Substitutions in a minibinder for a PadR family transcriptional regulator

The starting design was a 65-residue helical minibinder that sat with its second and third helices against a PadR family transcriptional regulator from Actinomycetota. All structures here were predicted, and the binding outcomes were computed from their interfaces rather than measured.

Target sequence: MNERTAQIRKGVVELAVLGLLVGGERYGSEIVDELGGQPALALTAGTVYPLLARLLKAEMISSTWRESPVGPPRKYYELTPRAATPTRRCIRPG

Starting design: MSFLELLREAKRLVERLQAEEGVDLDEAFRILAILERRLERTPNLPRPVQRQARRILDELEEALQ

In silico complex, binder last:
């Protein structure tokens, strides 16, 4: 087993999840379904949820329960403010 | 496996993780994923059951961090 290949795949999975969340919050099975539907990624719940736990511990994402008028509550994940504002350039508001 | 049986399994995993007993992490994340998906797909759960499920999901996720 090539450890370099496994590390590259972990990095790709992380970028895919973070990239999805840049576009807005998602609940967990939604992340799995959207990324698992891409043949090149072939992500499963067994890959996504350990990553979510790591990102939560690192405070790159946060989670919130949301009530639904038509169904049970869902746990949504979203980027934290620190993760959503990379320090690439200093741009003043206004 | 029924939703209530999943809750009981998840609670036992939390207790084992808190007791520092050996736990198969791949299995624990699998149970977390299954339970979260089942909660999303099970309409009309009684409110107390919904609250219990949310508590157990949060506890399991935290214990796995």
């Amino acid at each position: 087993m090539n450890e370099r290949t496994a590390q590259i795949r972990k990095g790709v999975v992380e970028l895919a999840v973070l990239g999805l969340l840049v576009g807005g919050e998602r609940y967990g099975s939604e992340i799995v379904d959207e990324l698992g539907g891409q043949p090149a990624l072939a992500l499963t719940a067994g890959t996504v949820y350990p990553l979510l736990a790591r990102l939560l511990k690192a405070e790159m994402i946060s989670s919130t329960w949301r009530e639904s008028p038509v169904g049970p509550p869902r746990k949504y994940y979203e980027l934290t403010p620190r993760a959503a504002t990379p320090t690439r350039r200093c741009i003043r508001p206004g | 496996m029924s939703f209530l049986e999943l809750l009981r399994e998840a609670k036992r995993l939390v207790e084992r993780l808190q007791a520092e007993e050996g736990v198969d992490l791949d299995e624990a994340f699998r149970i977390l994923a299954i339970l979260e998906r089942r909660l999303e797909r099970t309409p009309n759960l009684p409110r107390p059951v919904q609250r219990q499920a949310r508590r157990i999901l949060d506890e399991l996720e935290e214990a796995l961090q």

Binder helix 2 gathered around target Tyr49 and reached across to target Ser29 and Asp33. Helix 3 covered target Trp65, on a strand, and set acidic side chains against target Lys75. Each mutant was made from the template, meaning the best design up to that point, and all substitutions were in the binder.

1. Leu32→Ala/Asp58→Leu. Leu32 in helix 2 had rested on target Tyr49, while Asp58 in helix 3 hydrogen-bonded to target Trp65 and formed a salt bridge with Lys75. Computed binding went down sharply, and no reliable pose emerged. Alanine covers less of a ring and leucine can make neither polar bond, so either loss could have mattered.

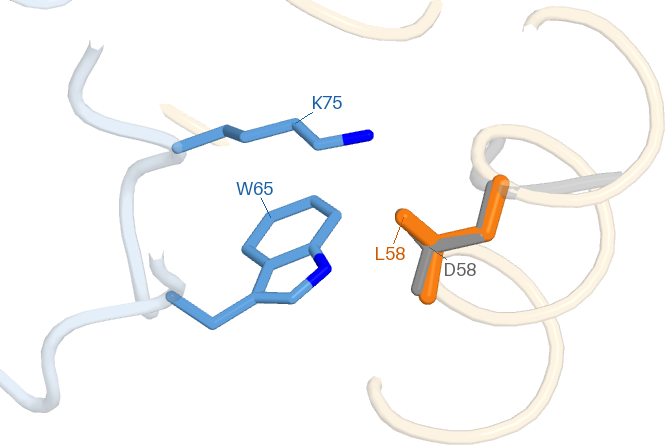
Asp58→Leu overlaid on the template's pose near target Trp65 and Lys75, with the old side chain gray, the new one orange and target residues blue. Dashes in these pictures mark polar contacts in a single prediction; the description keeps to bonds found in a majority of the models.

2. Phe29→Ala/Gln65→Leu. Phe29 in helix 2 had touched target Tyr49, Pro50 and Ala53, and the terminal Gln65 met target Ala53 and Lys57. The pair was predicted to be very damaging. Leu65 kept both neighbours, but Ala29 reached only target Gly46 and Pro50, suggesting a cost from lost aromatic packing.

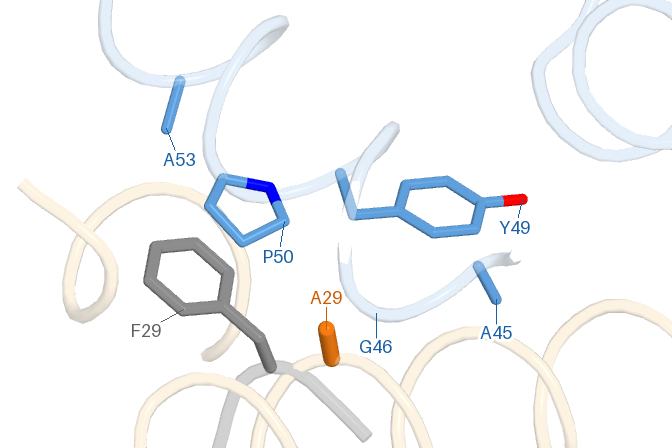
Phe29→Ala beside target Gly46, Tyr49, Pro50 and Ala53.

3. Glu36→Ile/Gln65→Met. Glu36 in helix 2 had hydrogen-bonded to target Tyr49, and Gln65 lay against target Ala53 and Lys57. Predicted affinity decreased greatly. The binder could not be placed with confidence, perhaps partly because isoleucine offers the tyrosine hydroxyl no partner.

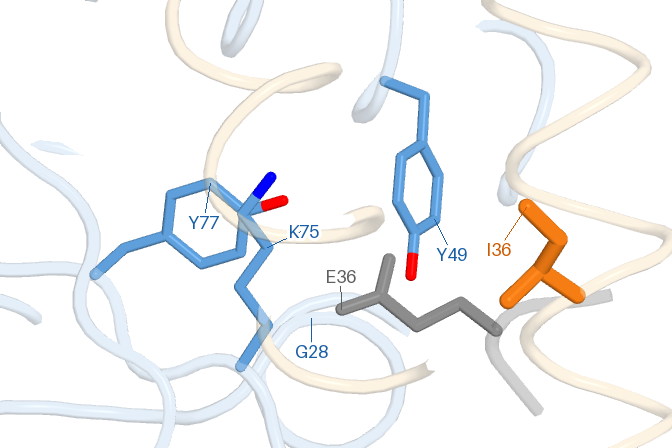
Glu36→Ile overlaid on the template's pose near target Gly28, Tyr49, Lys75 and Tyr77.

4. Phe29→Tyr/Asp58→Glu. Phe29 had covered the patch around target Pro50, and Asp58 linked target Trp65 and Lys75. This mutant was expected to be a much weaker binder. There was no dependable pose to explain why, though one site may lack room for even an added hydroxyl or methylene.

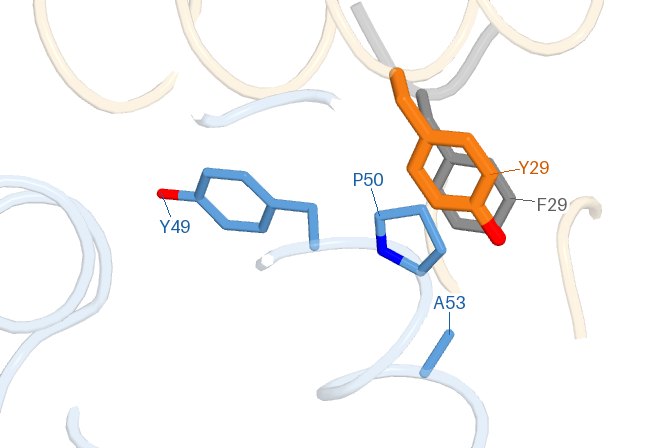
Phe29→Tyr with target Tyr49, Pro50 and Ala53.

5. Leu32→Phe/Thr42→Ser. Leu32 had leaned on target Tyr49, whereas Thr42, in a loop, only grazed target Pro72. Computed binding went up, and both substitutions entered the template. Phe32 stayed on Tyr49 and Ser42 made no consistent contact. Packing between two rings is a plausible reason, although neither change was tested alone.

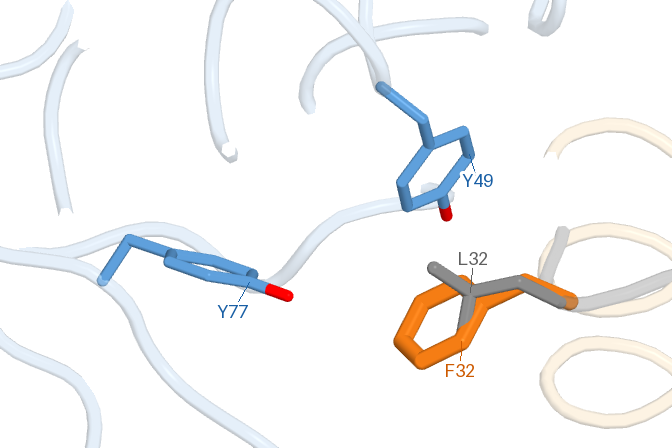
Leu32→Phe with target Tyr49 and Tyr77.

6. Glu40→Trp/Leu57→Asp. Glu40 in helix 2 had touched target Tyr27 and hydrogen-bonded to Ser29, while Leu57 in helix 3 lay on target Trp65. Predicted affinity decreased steeply, leaving no trustworthy pose. Tryptophan may have crowded a polar site, and aspartate is a poor stand-in for leucine against an indole ring.

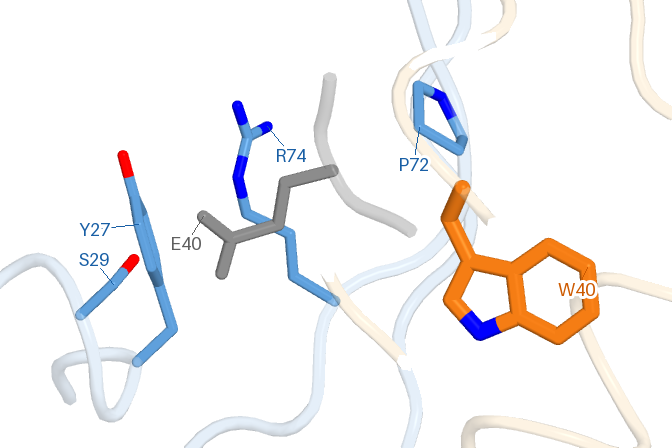
Glu40→Trp overlaid on the template's pose near target Tyr27, Ser29, Pro72 and Arg74.

7. Phe32→Trp/Leu57→Asn. The old residues had contacted target Tyr49 and Trp65, respectively. The combination was predicted to be severely damaging, and its placement was uncertain. Excess bulk at position 32 or lost hydrophobic contact at 57 could account for that.

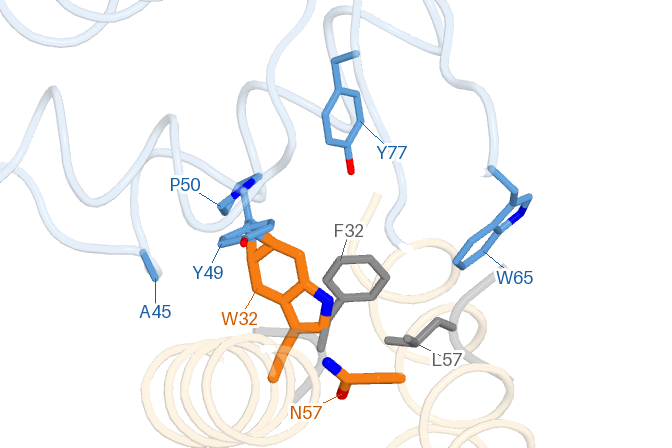
Phe32→Trp/Leu57→Asn among target Tyr49, Pro50, Trp65 and Tyr77.

8. Ala33→Gln/Glu40→Ala. Ala33 in helix 2 had sat against target Tyr49, and Glu40 engaged target Tyr27 and Ser29. Computed binding went far down, with no convincing pose. Glutamine may not fit where a methyl group did, and Ala40 has no side chain able to hydrogen-bond.

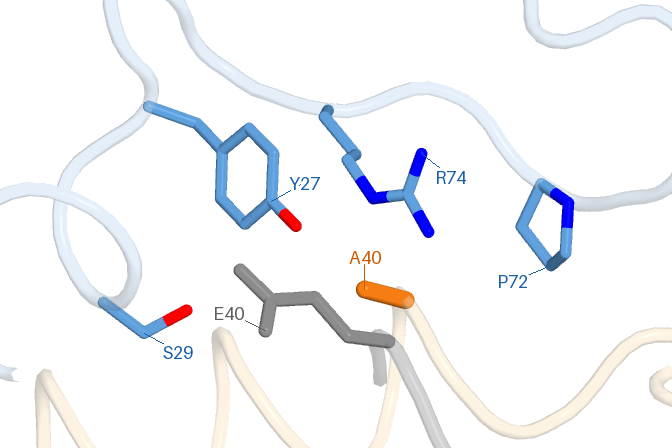
Glu40→Ala near target Tyr27, Ser29, Pro72 and Arg74.

9. Glu40→Asn/Arg54→Met. Glu40 had met target Tyr27 and Ser29, while Arg54 in helix 3 lay across target Trp65 and Pro73 and paired with Glu67. Predicted affinity increased, making this the new template. Asn40 kept the Ser29 hydrogen bond and touched target Tyr27 and Arg74, and Met54 retained all three neighbours without the salt bridge. Binder Glu36 traded its packing on target Tyr49 for contact with Gly28 and hydrogen bonds to the Ser29 backbone and side chain. That richer network, a nonpolar partner for Trp65, or both may have helped.

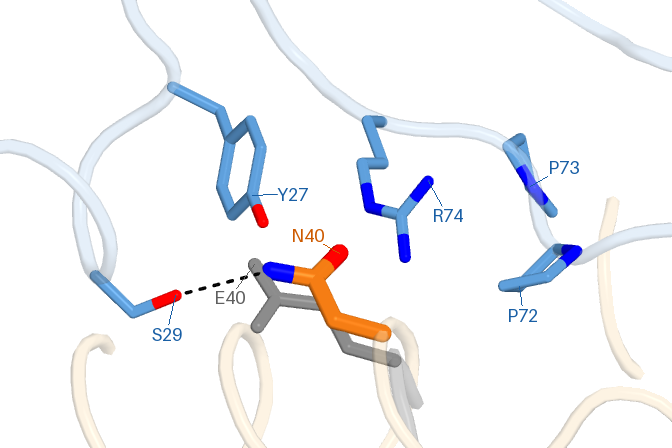
Glu40→Asn with target Tyr27, Ser29, Pro73 and Arg74.

10. Asn40→His/Glu61→Asp. Asn40 had hydrogen-bonded to target Ser29, and Glu61 in helix 3 reached target Leu56, Lys75 and Tyr77. The mutant was expected to be a weaker binder. His40 kept its packing but lost the hydrogen bond, and Asp61 held only the Lys75 salt bridge. Binder Glu36 also lost its bond to the target Ser29 side chain. Reach and geometry seem to matter here as well as charge.

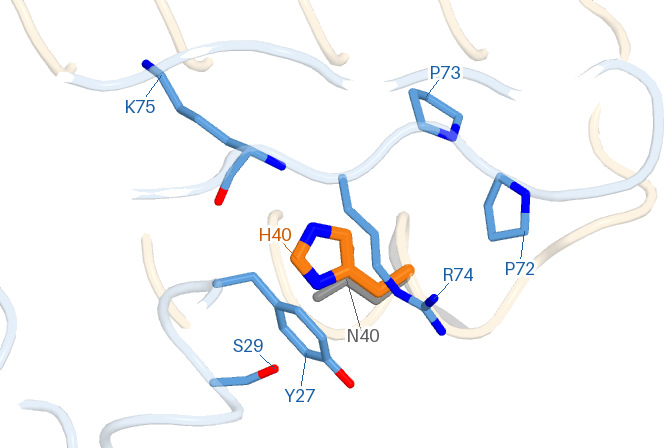
Asn40→His near target Tyr27, Ser29, Arg74 and Lys75.

11. Glu36→Asp/Leu57→Arg. Glu36 had bridged target Ser29 and Tyr49, and Leu57 rested on target Trp65. Computed binding went down heavily. Asp36 bonded only to Tyr49, apparently too short to span both partners. Arg57 still touched Trp65, but binder Leu39 came away from target Trp65 and Pro73.

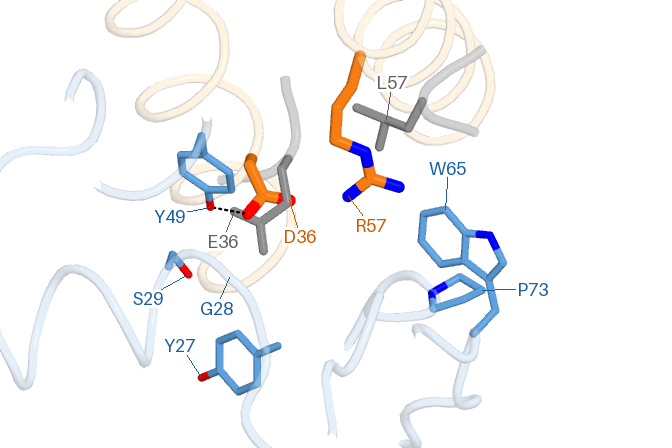
Glu36→Asp/Leu57→Arg with target Gly28, Ser29, Tyr49 and Trp65.

12. Asp58→Tyr/Gln65→Tyr. Asp58 had held target Trp65 and Lys75, and Gln65 lay along target Ala53, Leu56 and Lys57. The two tyrosines were predicted to be highly damaging. No reliable pose was found, so added bulk and the loss of a negative charge remain only possible causes.

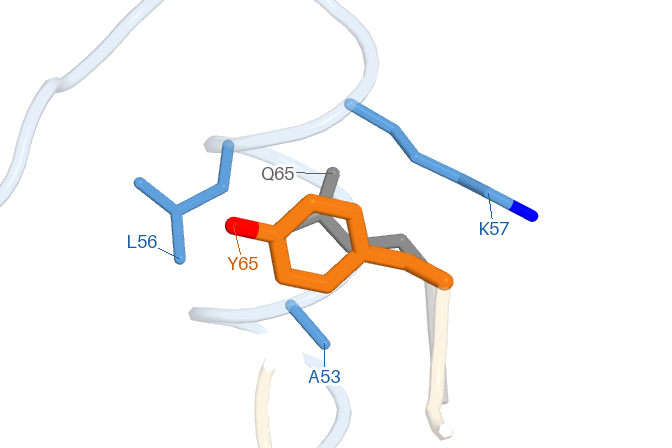
Gln65→Tyr beside target Ala53, Leu56 and Lys57.

13. Glu61→Val/Gln65→Asp. Glu61 had made polar bonds to target Lys75 and Tyr77, and both old residues touched target Leu56. Predicted affinity decreased by a wide margin. Val61 contacted only target Ala53, and Asp65 only target Lys57. The shorter side chains probably left this end of the binder poorly anchored.

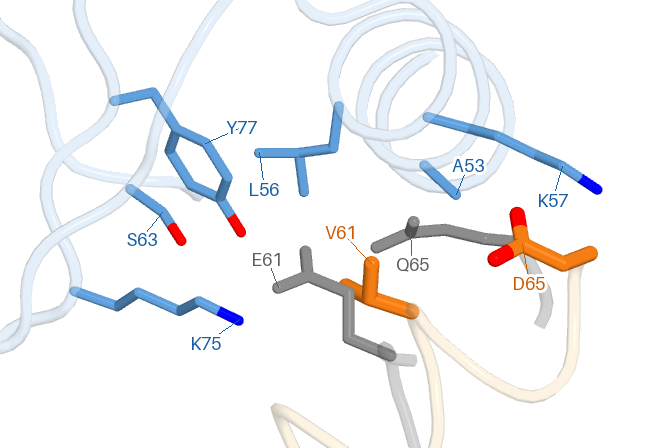
Glu61→Val/Gln65→Asp among target Ala53, Leu56, Lys57, Lys75 and Tyr77.

14. Met54→Ala/Asp58→Asn. Met54 had spanned target Trp65, Glu67 and Pro73, while Asp58 bonded to target Trp65 and Lys75. Computed binding went down. Ala54 kept just Trp65, and Asn58 just a hydrogen bond to Lys75. New contacts elsewhere, with target Ser68 and Pro72, apparently did not make up for the thinner packing and missing salt bridge.

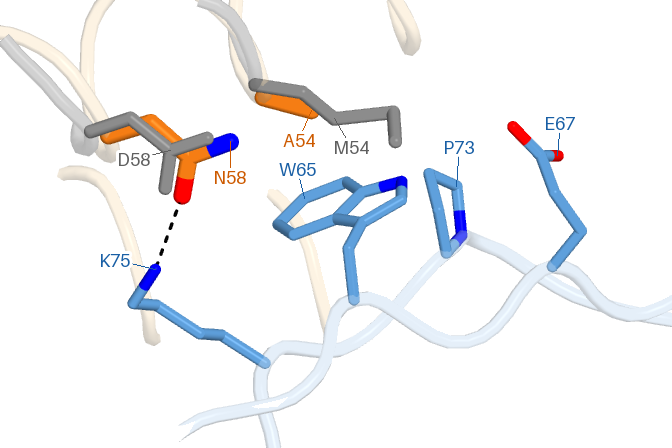
Met54→Ala/Asp58→Asn with target Trp65, Glu67, Pro73 and Lys75.

15. Glu36→Val/Arg47→Ile. Glu36 had hydrogen-bonded to target Ser29 and Tyr49, and Arg47 in helix 3 paired with target Glu67. This was expected to be a far weaker binder. The pose moved, leaving Val36 faintly touching target Leu15 and Ile47 brushing target Thr85 and Thr87. The lost polar bonds may have helped set the binder's position.

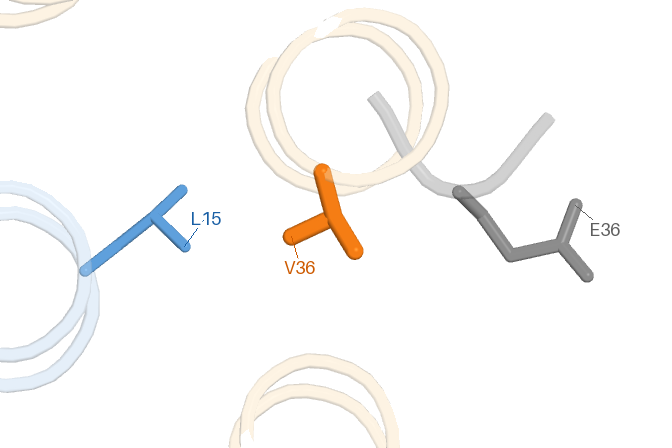
Glu36→Val near target Leu15, with the template overlaid on the mutant's pose.

16. Leu39→Met/Ser42→Tyr. Leu39 in helix 2 had contacted target Trp65 and Pro73, and Ser42 scarcely reached target Pro72. The pair was predicted to be tolerated, with little change, and the template stayed as it was. Met39 lay against Trp65 and Pro72, while Tyr42 remained marginal, which suggests a roughly even exchange of packing.

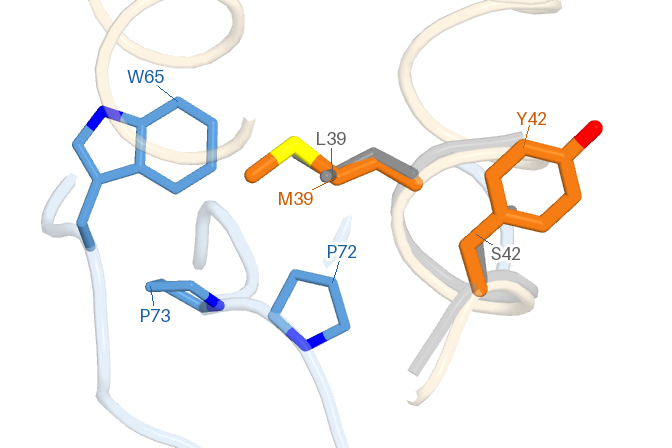
Leu39→Met/Ser42→Tyr beside target Trp65, Pro72 and Pro73.

17. Met54→Tyr/Gln65→Leu. Met54 had nestled among target Trp65, Glu67 and Pro73, and Gln65 met target Ala53, Leu56 and Lys57. Predicted affinity decreased drastically, and the pose was unresolved. A rigid ring may fit less well than methionine, but Gln65→Leu also appeared in mutant 2 and could have contributed both times.

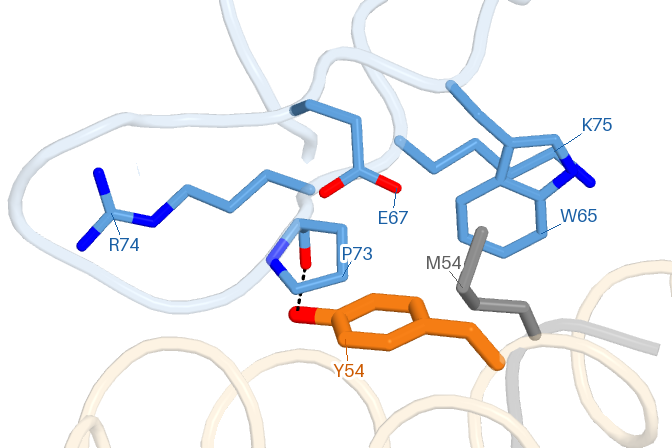
Met54→Tyr near target Trp65, Glu67, Pro73 and Lys75.

The best design overall was mutant 9, carrying Leu32→Phe/Glu40→Asn/Thr42→Ser/Arg54→Met. Its interface was confidently modelled, and it was expected to be a much stronger binder than the starting design.

Final design: MSFLELLREAKRLVERLQAEEGVDLDEAFRIFAILERRLNRSPNLPRPVQRQAMRILDELEEALQ

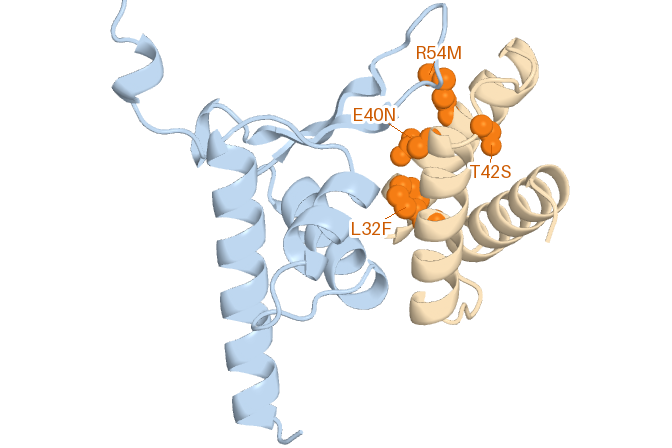
The final complex, with the target pale blue, the binder pale orange and side chains that differ from the start as orange spheres.

For this target, the predictions favored close packing around two aromatic residues. Target Tyr49 took binder Phe29, Phe32 and the small Ala33. Target Trp65 took the nonpolar, nonaromatic binder residues Leu39, Met54 and Leu57, with methionine also tolerated at 39.

Around those patches, they favored polar side chains of a particular length. Binder Glu36 spanned target Ser29 and Tyr49, and binder Asn40 added a bond to the same serine. Binder Asp58 and Glu61 shared target Lys75 while hydrogen-bonding to target Trp65 and Tyr77, respectively. Binder Arg37 and Arg47 paired with target Asp33 and Glu67, whereas loop position 42 appeared permissive.

Since substitutions came in pairs, these preferences are inferences. The predictions argued against making binder positions 36, 58 or 61 hydrophobic or altering their length, putting polar residues at 57, and replacing Phe29 or Gln65. They also disfavored extra bulk in the form of tryptophan at 32 or 40, glutamine at 33 or tyrosine at 54.